Q: What are we starting from?

A: The target is a bacterial RelE/ParE family toxin: MRVRWNDESKKRLRQVAKYIRIVFGEKAKNDFLLEVKHTNALLAQNPNMGPLEEYLSDLPSMYRSIVVCHHNKIVYRFVDDHIEVVAFWDTRREPKKQAEQMK

The binder is a 71-residue helical miniprotein: SPEIDAKLEKVLARFIAIFKKFRASGGKDKKLRKELSALSKTMEKLIAKADEDEATQLSIMALSDFRDLIQ

In silico complex, binder last:
Amino acid sequence: MRVRWNDESKKRLRQVAKYIRIVFGEKAKNDFLLEVKHTNALLAQNPNMGPLEEYLSDLPSMYRSIVVCHHNKIVYRFVDDHIEVVAFWDTRREPKKQAEQMK
Amino acid sequence: SPEIDAKLEKVLARFIAIFKKFRASGGKDKKLRKELSALSKTMEKLIAKADEDEATQLSIMALSDFRDLIQ
């Protein structure tokens, strides 16, 4: 199964990676990105592994999420024959506010 | 406003530089903690007025990490 990141989720991932590089260094950034890549591979094999995302339950699609690298959430849905990652949330920020940005 | 955004970038750069030193102290340097706390208040005010750009997102992440470290 293929995993595709939309433009918004890629932008967020790049912002987080840049922050990690600036504050914690290049190795920390590379470790972070490797863990995200590993999680993508698990998602490709197990599309339903993430629990349903309750803050998006009022939307027409069924959204799921997986926590990665402690404070980050990959928010995704199943579309036709692939997984679409639609957001990359910070679990320390109010989830209701992050969900509203998708609606 | 470009003026608010520029101010936030300067405060963020200073915050990150001090935050790195604070982390290197094991989170135990009281002078650096006080400086970061003061900068945090300034950053929160600027974030409220700033554009939703990269500097704002980096600032939110930096504040979150500082808050976690001191709790």
């Amino acid at each position: 199964m293929r995993v595709r990141w939309n433009d918004e989720s890629k932008k967020r991932l790049r912002q987080v990676a840049k922050y990690i590089r600036i504050v914690f260094g290049e190795k920390a950034k590379n470790d972070f990105l490797l863990e995200v890549k590993h999680t993508n591979a698990l998602l490709a094999q197990n599309p339903n592994m993430g629990p349903l995302e309750e803050y998006l339950s009022d939307l027409p699609s069924m959204y799921r999420s997986i926590v990665v690298c402690h404070h980050n959430k990959i928010v995704y849905r199943f579309v036709d024959d692939h997984i679409e990652v639609v957001a990359f949330w910070d679990t320390r920020r109010e989830p209701k506010k992050q969900a509203e940005q998708m609606k | 406003s470009p003026e608010i955004d520029a101010k936030l970038e300067k405060v963020l750069a200073r915050f990150i530089a001090i935050f790195k030193k604070f982390r290197a102290s094991g989170g135990k340097d009281k002078k650096l903690r006080k400086e970061l706390s003061a900068l945090s208040k300034t950053m929160e005010k600027l974030i409220a007025k700033a554009d939703e750009d990269e500097a704002t997102q980096l600032s939110i992440m930096a504040l979150s990490d500082f808050r976690d470290l001191i709790q």

Every structure and outcome here is a model's plausible estimate, and none is measured.

Q: How does the binder sit?

A: Its third helix lies across a target helix bearing Gln15, Val16, Lys18 and Tyr19, and reaches the target's loop residues Arg92 and Arg93. Its first helix covers the target's Ile22, Val23 and Phe24.

Q: Take binder swaps Arg23→Ile, Gln57→Glu, Leu58→Phe and Asp65→His. On the target, Arg23 touches Phe24, Gln57 hydrogen-bonds to Arg12 and Arg93, Leu58 touches Tyr19, and Asp65 bonds to Tyr19 and Arg92. Would this variant lose grip?

A: Yes, its predicted grip loosens. Glu57 forms salt bridges with the target's Arg12 and Arg93, and Phe58 reaches Ile22. However, His65 gives up the Arg92 salt bridge, and the binder's Ile16 and Phe19 leave the target's Val23. Those losses may outweigh the gains.

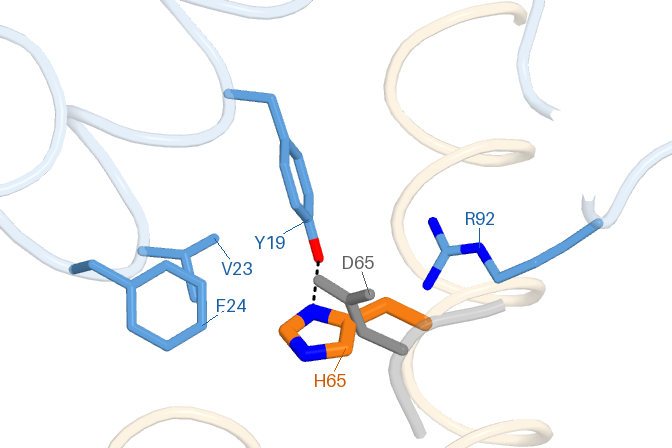
Asp65→His near target Tyr19, Phe24 and Arg92, with old side chains gray, new ones orange and the target blue. Here and below, any dashes link polar atoms that lie close in one sampled model; the description keeps to bonds found in a majority of the models.

Q: Back on the starting design, consider Glu54→Trp, Ile60→Arg, Ala62→Glu and Asp65→Glu. Glu54 pairs with target Lys18, Ile60 touches Arg93, and Ala62 and Asp65 meet Tyr19. Is this a downgrade?

A: Yes, a large predicted downgrade, with no reliable docking to inspect. Removing an acid from beside target Lys18 and putting a positive charge near Arg93 could both hurt.

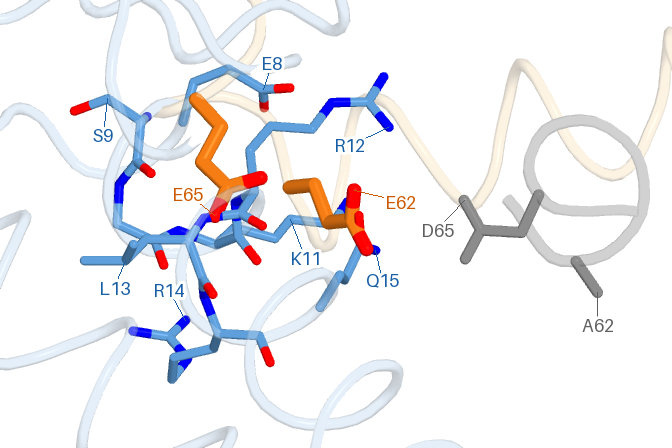
Asp65→Glu and Ala62→Glu, overlaid on the earlier pose, with target residues Glu8 through Gln15.

Q: What about Arg23→Gln, Ile60→Ala, Met61→Lys and Ala62→Gly? The old residues touch the target's Phe24, Arg93 and Tyr19, with Met61 also covering Gln15 and Val16. Is that an upgrade?

A: No, a steep downgrade is predicted, and the binder's placement is uncertain. Lysine would bring charge onto a greasy patch, and glycine tends to weaken helices.

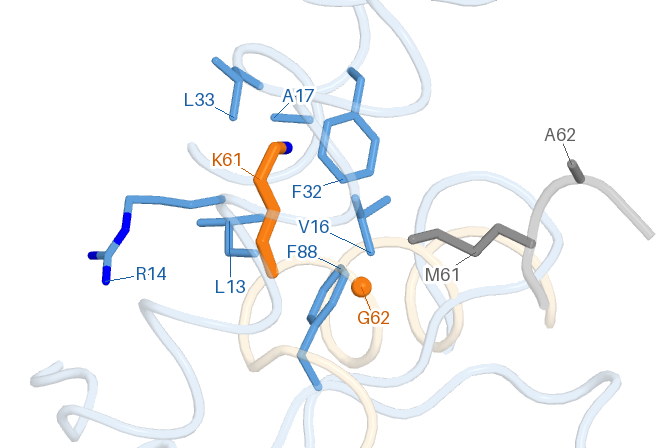
Met61→Lys and Ala62→Gly, overlaid on the earlier pose, with target Leu13, Val16 and Ala17.

Q: Now take Pro2→Asn, Gln57→Glu, Ser64→Asp and Asp65→Leu. Pro2 has no steady partner, Gln57 bonds to target Arg12 and Arg93, and Ser64 and Asp65 meet Arg92. Is affinity enhanced?

A: No, computed affinity is greatly diminished, and no dependable complex emerges. Leucine cannot make Asp65's hydrogen bond or salt bridge, which may be part of the cost.

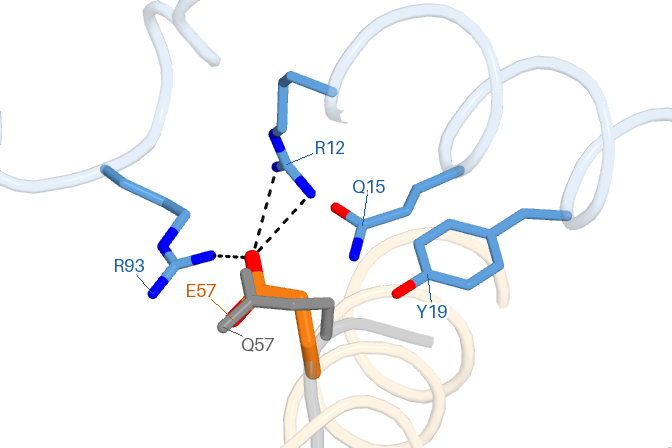
Gln57→Glu with target Arg12, Gln15, Tyr19 and Arg93.

Q: Consider Lys41→Pro, Gln57→Leu, Leu58→His and Ser64→Ala. Lys41 has no steady partner, Gln57 bonds to target Arg12 and Arg93, Leu58 rests on Tyr19, and Ser64 on Arg92. Does affinity improve?

A: Yes, predicted affinity improves, making this the best design so far, with all four swaps carried forward. His58 hydrogen-bonds to the target's Gln15 backbone and lies against Lys18 and Tyr19. Leu57 only grazes the target, Ala64 still touches Arg92, and Pro41 has no partner. The binder's Ala62 gains a backbone hydrogen bond to target Tyr19. Histidine's combination of a flat ring and polar nitrogens plausibly helps, though its share cannot be separated.

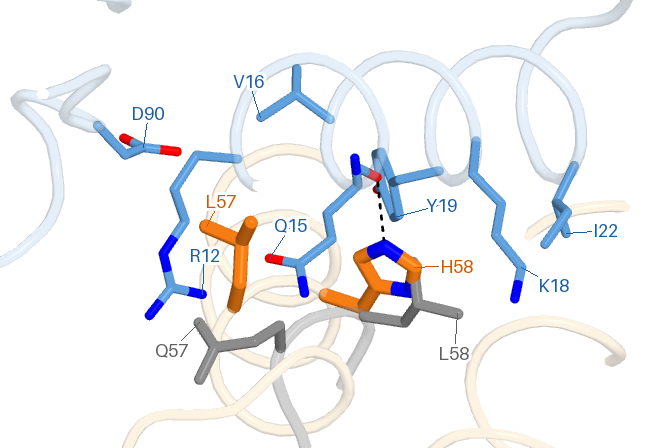
Gln57→Leu and Leu58→His with target Arg12, Gln15, Lys18 and Tyr19.

Q: On that design, take Lys20→Glu, Glu52→Pro, Asp53→Glu and Leu57→Phe. Lys20 bonds to the target's Ile22 backbone, Glu52 pairs with Arg93, and Asp53 and Leu57 brush Arg12. Would the grip loosen?

A: Yes, sharply in the model, which cannot place the binder with confidence. Glutamate cannot donate lysine's hydrogen bond, and phenylalanine may crowd position 57.

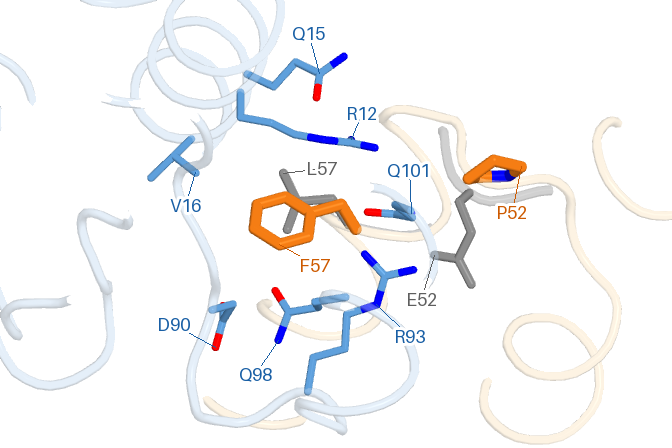
Glu52→Pro and Leu57→Phe, overlaid on the earlier pose, with target Arg12, Gln15 and Arg93.

Q: How about Ala48→Tyr, Glu54→Ala, Leu57→Gln and Met61→Leu? Ala48 has no steady contact, Glu54 pairs with target Lys18, Leu57 skims Arg12, and Met61 covers Val16 and Tyr19. Is this a step down?

A: Yes, a big predicted step down, without a trustworthy pose. The starting design docks with Gln57, so losing Glu54's charge or Met61's flexible reach seems a likelier cause.

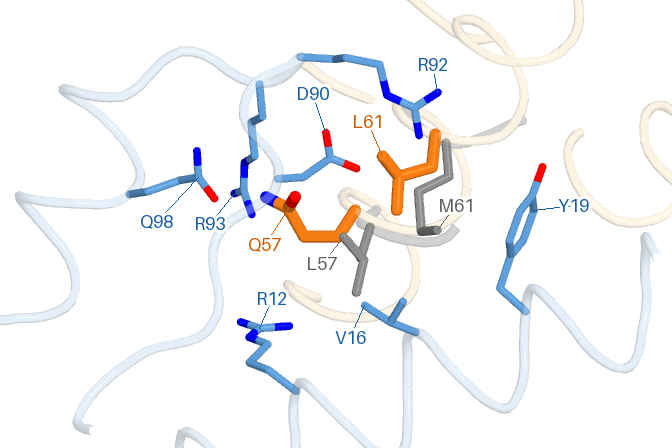
Met61→Leu and Leu57→Gln, overlaid on the earlier pose, with target Arg12, Val16 and Tyr19.

Q: Next come Glu54→Ile, His58→Gln, Ala64→Gln and Asp65→Asn. Glu54 and His58 meet the target's Gln15 and Lys18, while Ala64 and Asp65 meet Arg92. Is that an upgrade?

A: No, it is predicted to be far worse, and its docking is unresolved. Neutralizing the acids that pair with target Lys18 and Arg92 probably suits this positive surface poorly.

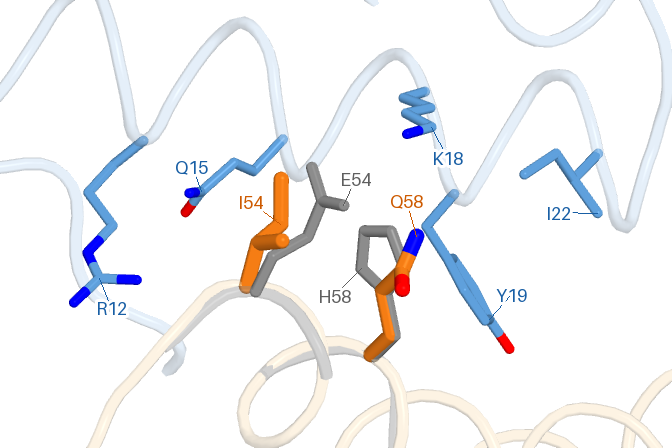
Glu54→Ile and His58→Gln, overlaid on the earlier pose, with target Gln15, Lys18 and Tyr19.

Q: Consider Lys7→Ala, Glu44→Arg, Ile60→Asn and Leu69→Tyr. Only Ile60 steadily touches the target, at Arg93. Does this variant show enhanced affinity?

A: Yes, modelled affinity is enhanced, and these swaps all join the best design so far. Asn60 still lies against target Arg93, and the other new residues make no steady contact. The binder's Leu57 now settles onto target Arg12 and Gln15, and its Ile16 regains Ile22. The fit may be subtly better, but the contacts don't show which swap is responsible.

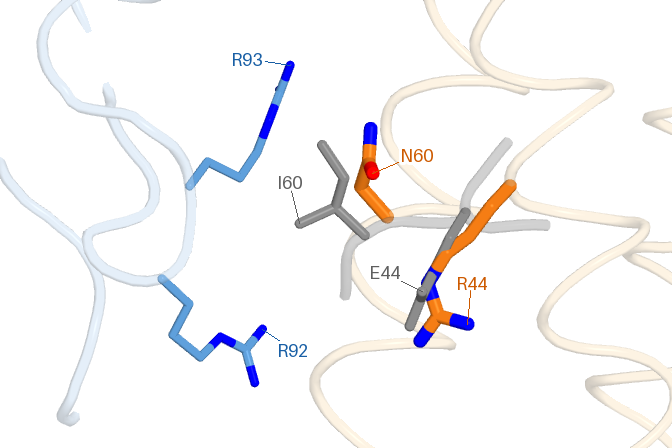
Ile60→Asn and Glu44→Arg with target Arg92 and Arg93.

Q: From there, take Phe19→Val, Lys20→Trp, Asp53→Gln and His58→Tyr. Phe19 touches target Val23, Lys20 and His58 bond to the target's backbone, and Asp53 pairs with Lys11 and Arg12. Does affinity improve?

A: No, expected affinity drops steeply, leaving no convincing pose. Glutamine cannot keep Asp53's salt bridges, and valine may be too short to reach target Val23.

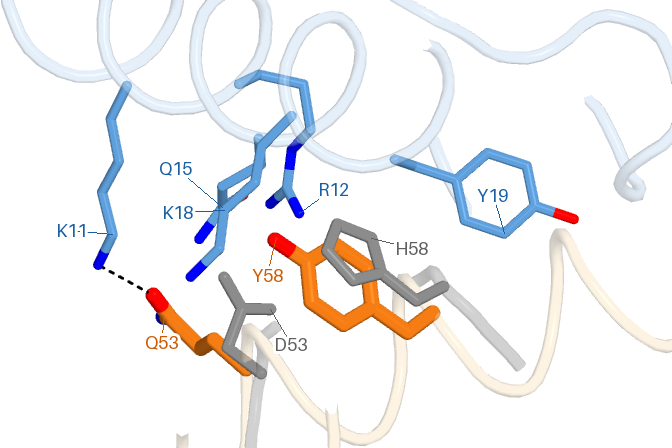
His58→Tyr and Asp53→Gln with target Lys11, Arg12, Gln15 and Tyr19.

Q: What about Glu35→Gln, Ser37→Thr, Glu52→Ser and Ser59→Ala, where none of the old residues now holds a steady contact? Would the variant lose grip?

A: No, its predicted grip stays about the same, and the swaps are not kept. The new residues make no steady contacts either, which probably explains the tolerance.

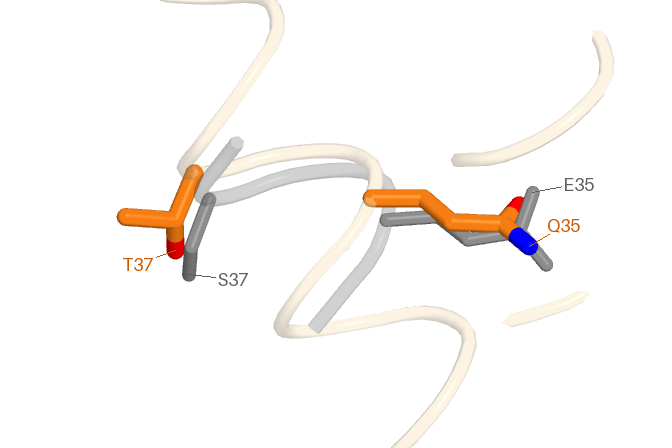
Glu35→Gln and Ser37→Thr, with no target residue close enough to draw.

Q: Take Phe19→Leu, Leu57→Ile, Asn60→Lys and Met61→Leu. On the target, these positions touch Val23, Arg12 and Gln15, Arg93, and Val16 and Tyr19, respectively. Is this a downgrade?

A: Yes, a severe one by prediction, with no settled binding mode. Lysine may repel target Arg93, and the other swaps change side-chain shape, which can matter even when greasiness is preserved.

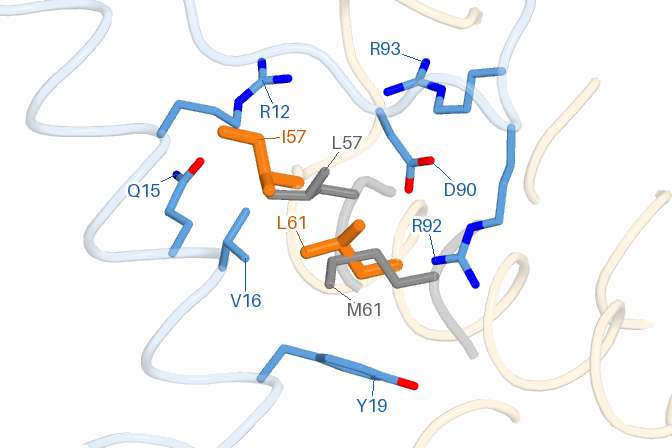
Met61→Leu and Leu57→Ile, overlaid on the earlier pose, with target Arg12, Val16 and Tyr19.

Q: Consider Lys20→Arg, Leu57→Glu, His58→Met and Ala64→Asp. Lys20 and His58 bond to the target's backbone, Leu57 rests on Arg12 and Gln15, and Ala64 on Arg92. Is it an upgrade?

A: No, a predicted downgrade. Glu57 gains salt bridges to target Arg12 and Arg93, but Arg20 and Met58 lose the backbone bonds, merely touching Val23 and Tyr19. Asp64 also sits close to the target's Asp90. That repulsion and the lost bonds may outweigh the new charge pairs.

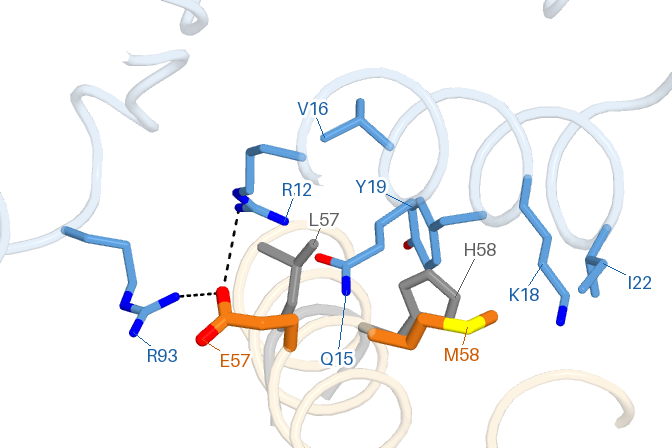
Leu57→Glu and His58→Met with target Arg12, Gln15, Tyr19 and Arg93.

Q: Now take Leu57→Asn, His58→Phe, Ala64→Val and Asp65→Gln. Leu57 and His58 meet target Gln15, Ala64 touches Arg92, and Asp65 bonds to Tyr19 and Arg92. Is affinity enhanced?

A: No, it is much diminished in the prediction, and the pose is unreliable. Phenylalanine lacks histidine's hydrogen-bonding nitrogens and glutamine lacks aspartate's charge, so both sites may lose their hold.

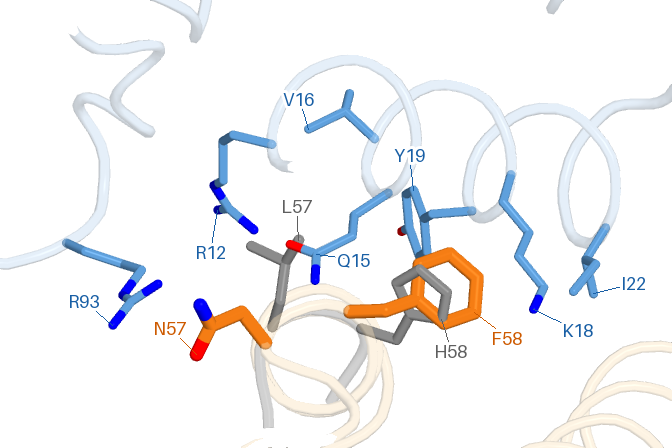
His58→Phe and Leu57→Asn with target Arg12, Gln15, Lys18 and Tyr19.

Q: What about Asp53→Gln, Glu54→Tyr, His58→Phe and Arg67→Ser? Asp53 pairs with target Lys11 and Arg12, Glu54 with Lys18, His58 bonds to Gln15, and Arg67 sits near the like-charged Arg92. Does affinity improve?

A: No, computed affinity drops heavily, and the binder shifts. Gln53 just brushes target Arg12, Tyr54 touches Gln15 without a salt bridge, and Phe58 rests on Tyr19 and Ile22 without the backbone bond. Ser67 removes the repulsion, but the binder's Asp68 loses its pairing with Arg92. The lost polar contacts probably dominate.

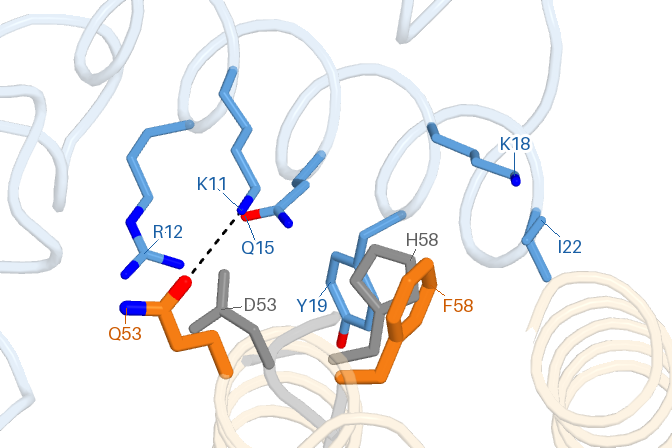
His58→Phe and Asp53→Gln with target Lys11, Arg12, Gln15 and Tyr19.

Q: Consider Phe19→Leu, Glu54→Lys, Ala62→Ile and Arg67→Lys. Phe19 touches target Val23, Glu54 pairs with Lys18, Ala62 sits against Tyr19, and Arg67 is near Arg92. Would the grip loosen?

A: Yes, the modelled grip loosens greatly, and no clear docking remains. Lys54 would face a like charge at target Lys18, and isoleucine may crowd Tyr19.

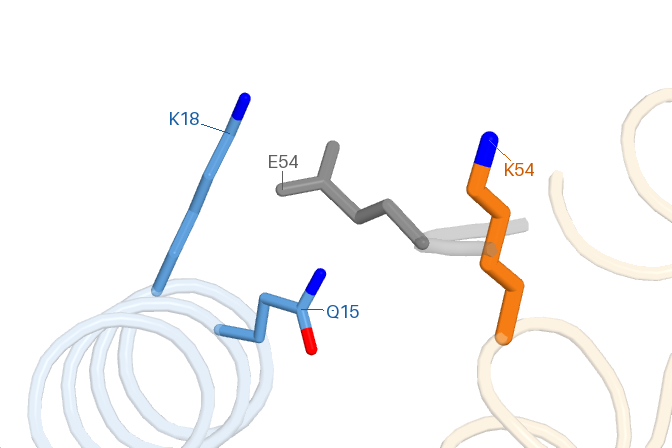
Glu54→Lys with target Gln15 and Lys18.

Q: Take Ile16→Thr, Lys20→Ile, Met61→Arg and Ala62→Arg. Ile16 covers target Ile22 and Val23, Lys20 bonds to the Ile22 backbone, and Met61 and Ala62 lie against Tyr19. Is this a downgrade?

A: Yes, a large predicted downgrade, with the binder's position in doubt. Bulky, charged arginines probably fit badly around target Tyr19, and threonine offers less greasy surface than isoleucine.

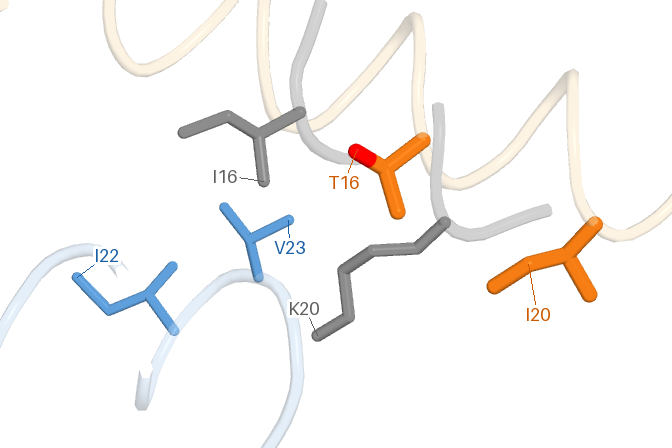
Ile16→Thr and Lys20→Ile, overlaid on the earlier pose, with target Ile22 and Val23.

Q: Which design comes out best overall?

A: The one carrying Lys7→Ala, Lys41→Pro, Glu44→Arg, Gln57→Leu, Leu58→His, Ile60→Asn, Ser64→Ala and Leu69→Tyr. It is predicted to bind far better than the starting design, with a confidently modelled interface.

Its sequence is: SPEIDAALEKVLARFIAIFKKFRASGGKDKKLRKELSALSPTMRKLIAKADEDEATLHSNMALADFRDYIQ

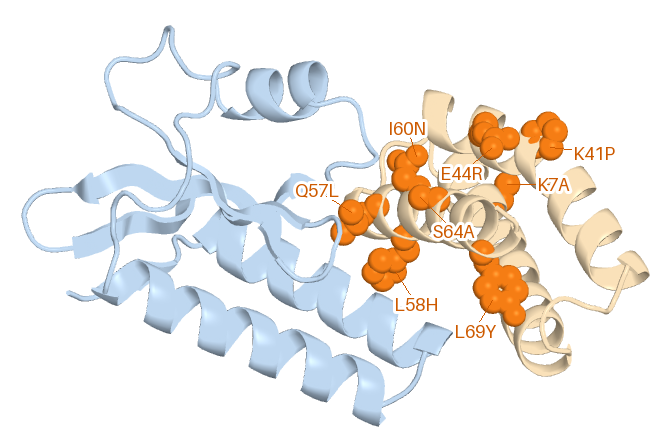
The final complex, with the target pale blue, the binder pale orange and changed side chains as orange spheres.

Q: What does this target want from a binder?

A: The swaps come in groups, so preferences at single positions are inferences. The predictions favor close packing around the target's Tyr19: flexible Met61, small Ala62, and His58, which also bonds to the target's backbone. Beside these, Leu57 rests on target Arg12 and Gln15. On the binder's first helix, greasy Ile16 and Phe19 cover target Ile22 and Val23, while Lys20 donates a backbone hydrogen bond.

They also favor well-placed acids: the binder's Asp53 for target Lys11 and Arg12, Glu54 for Lys18, and Asp65 and Asp68 for Arg92. More acid is not automatically better, since every variant with Glu57 or Asp64 fares worse. The predictions argue against positive charge at binder positions 54 and 60 to 62, bulk at 62 or 64, and replacing His58, Met61 or Asp65, even with similar side chains.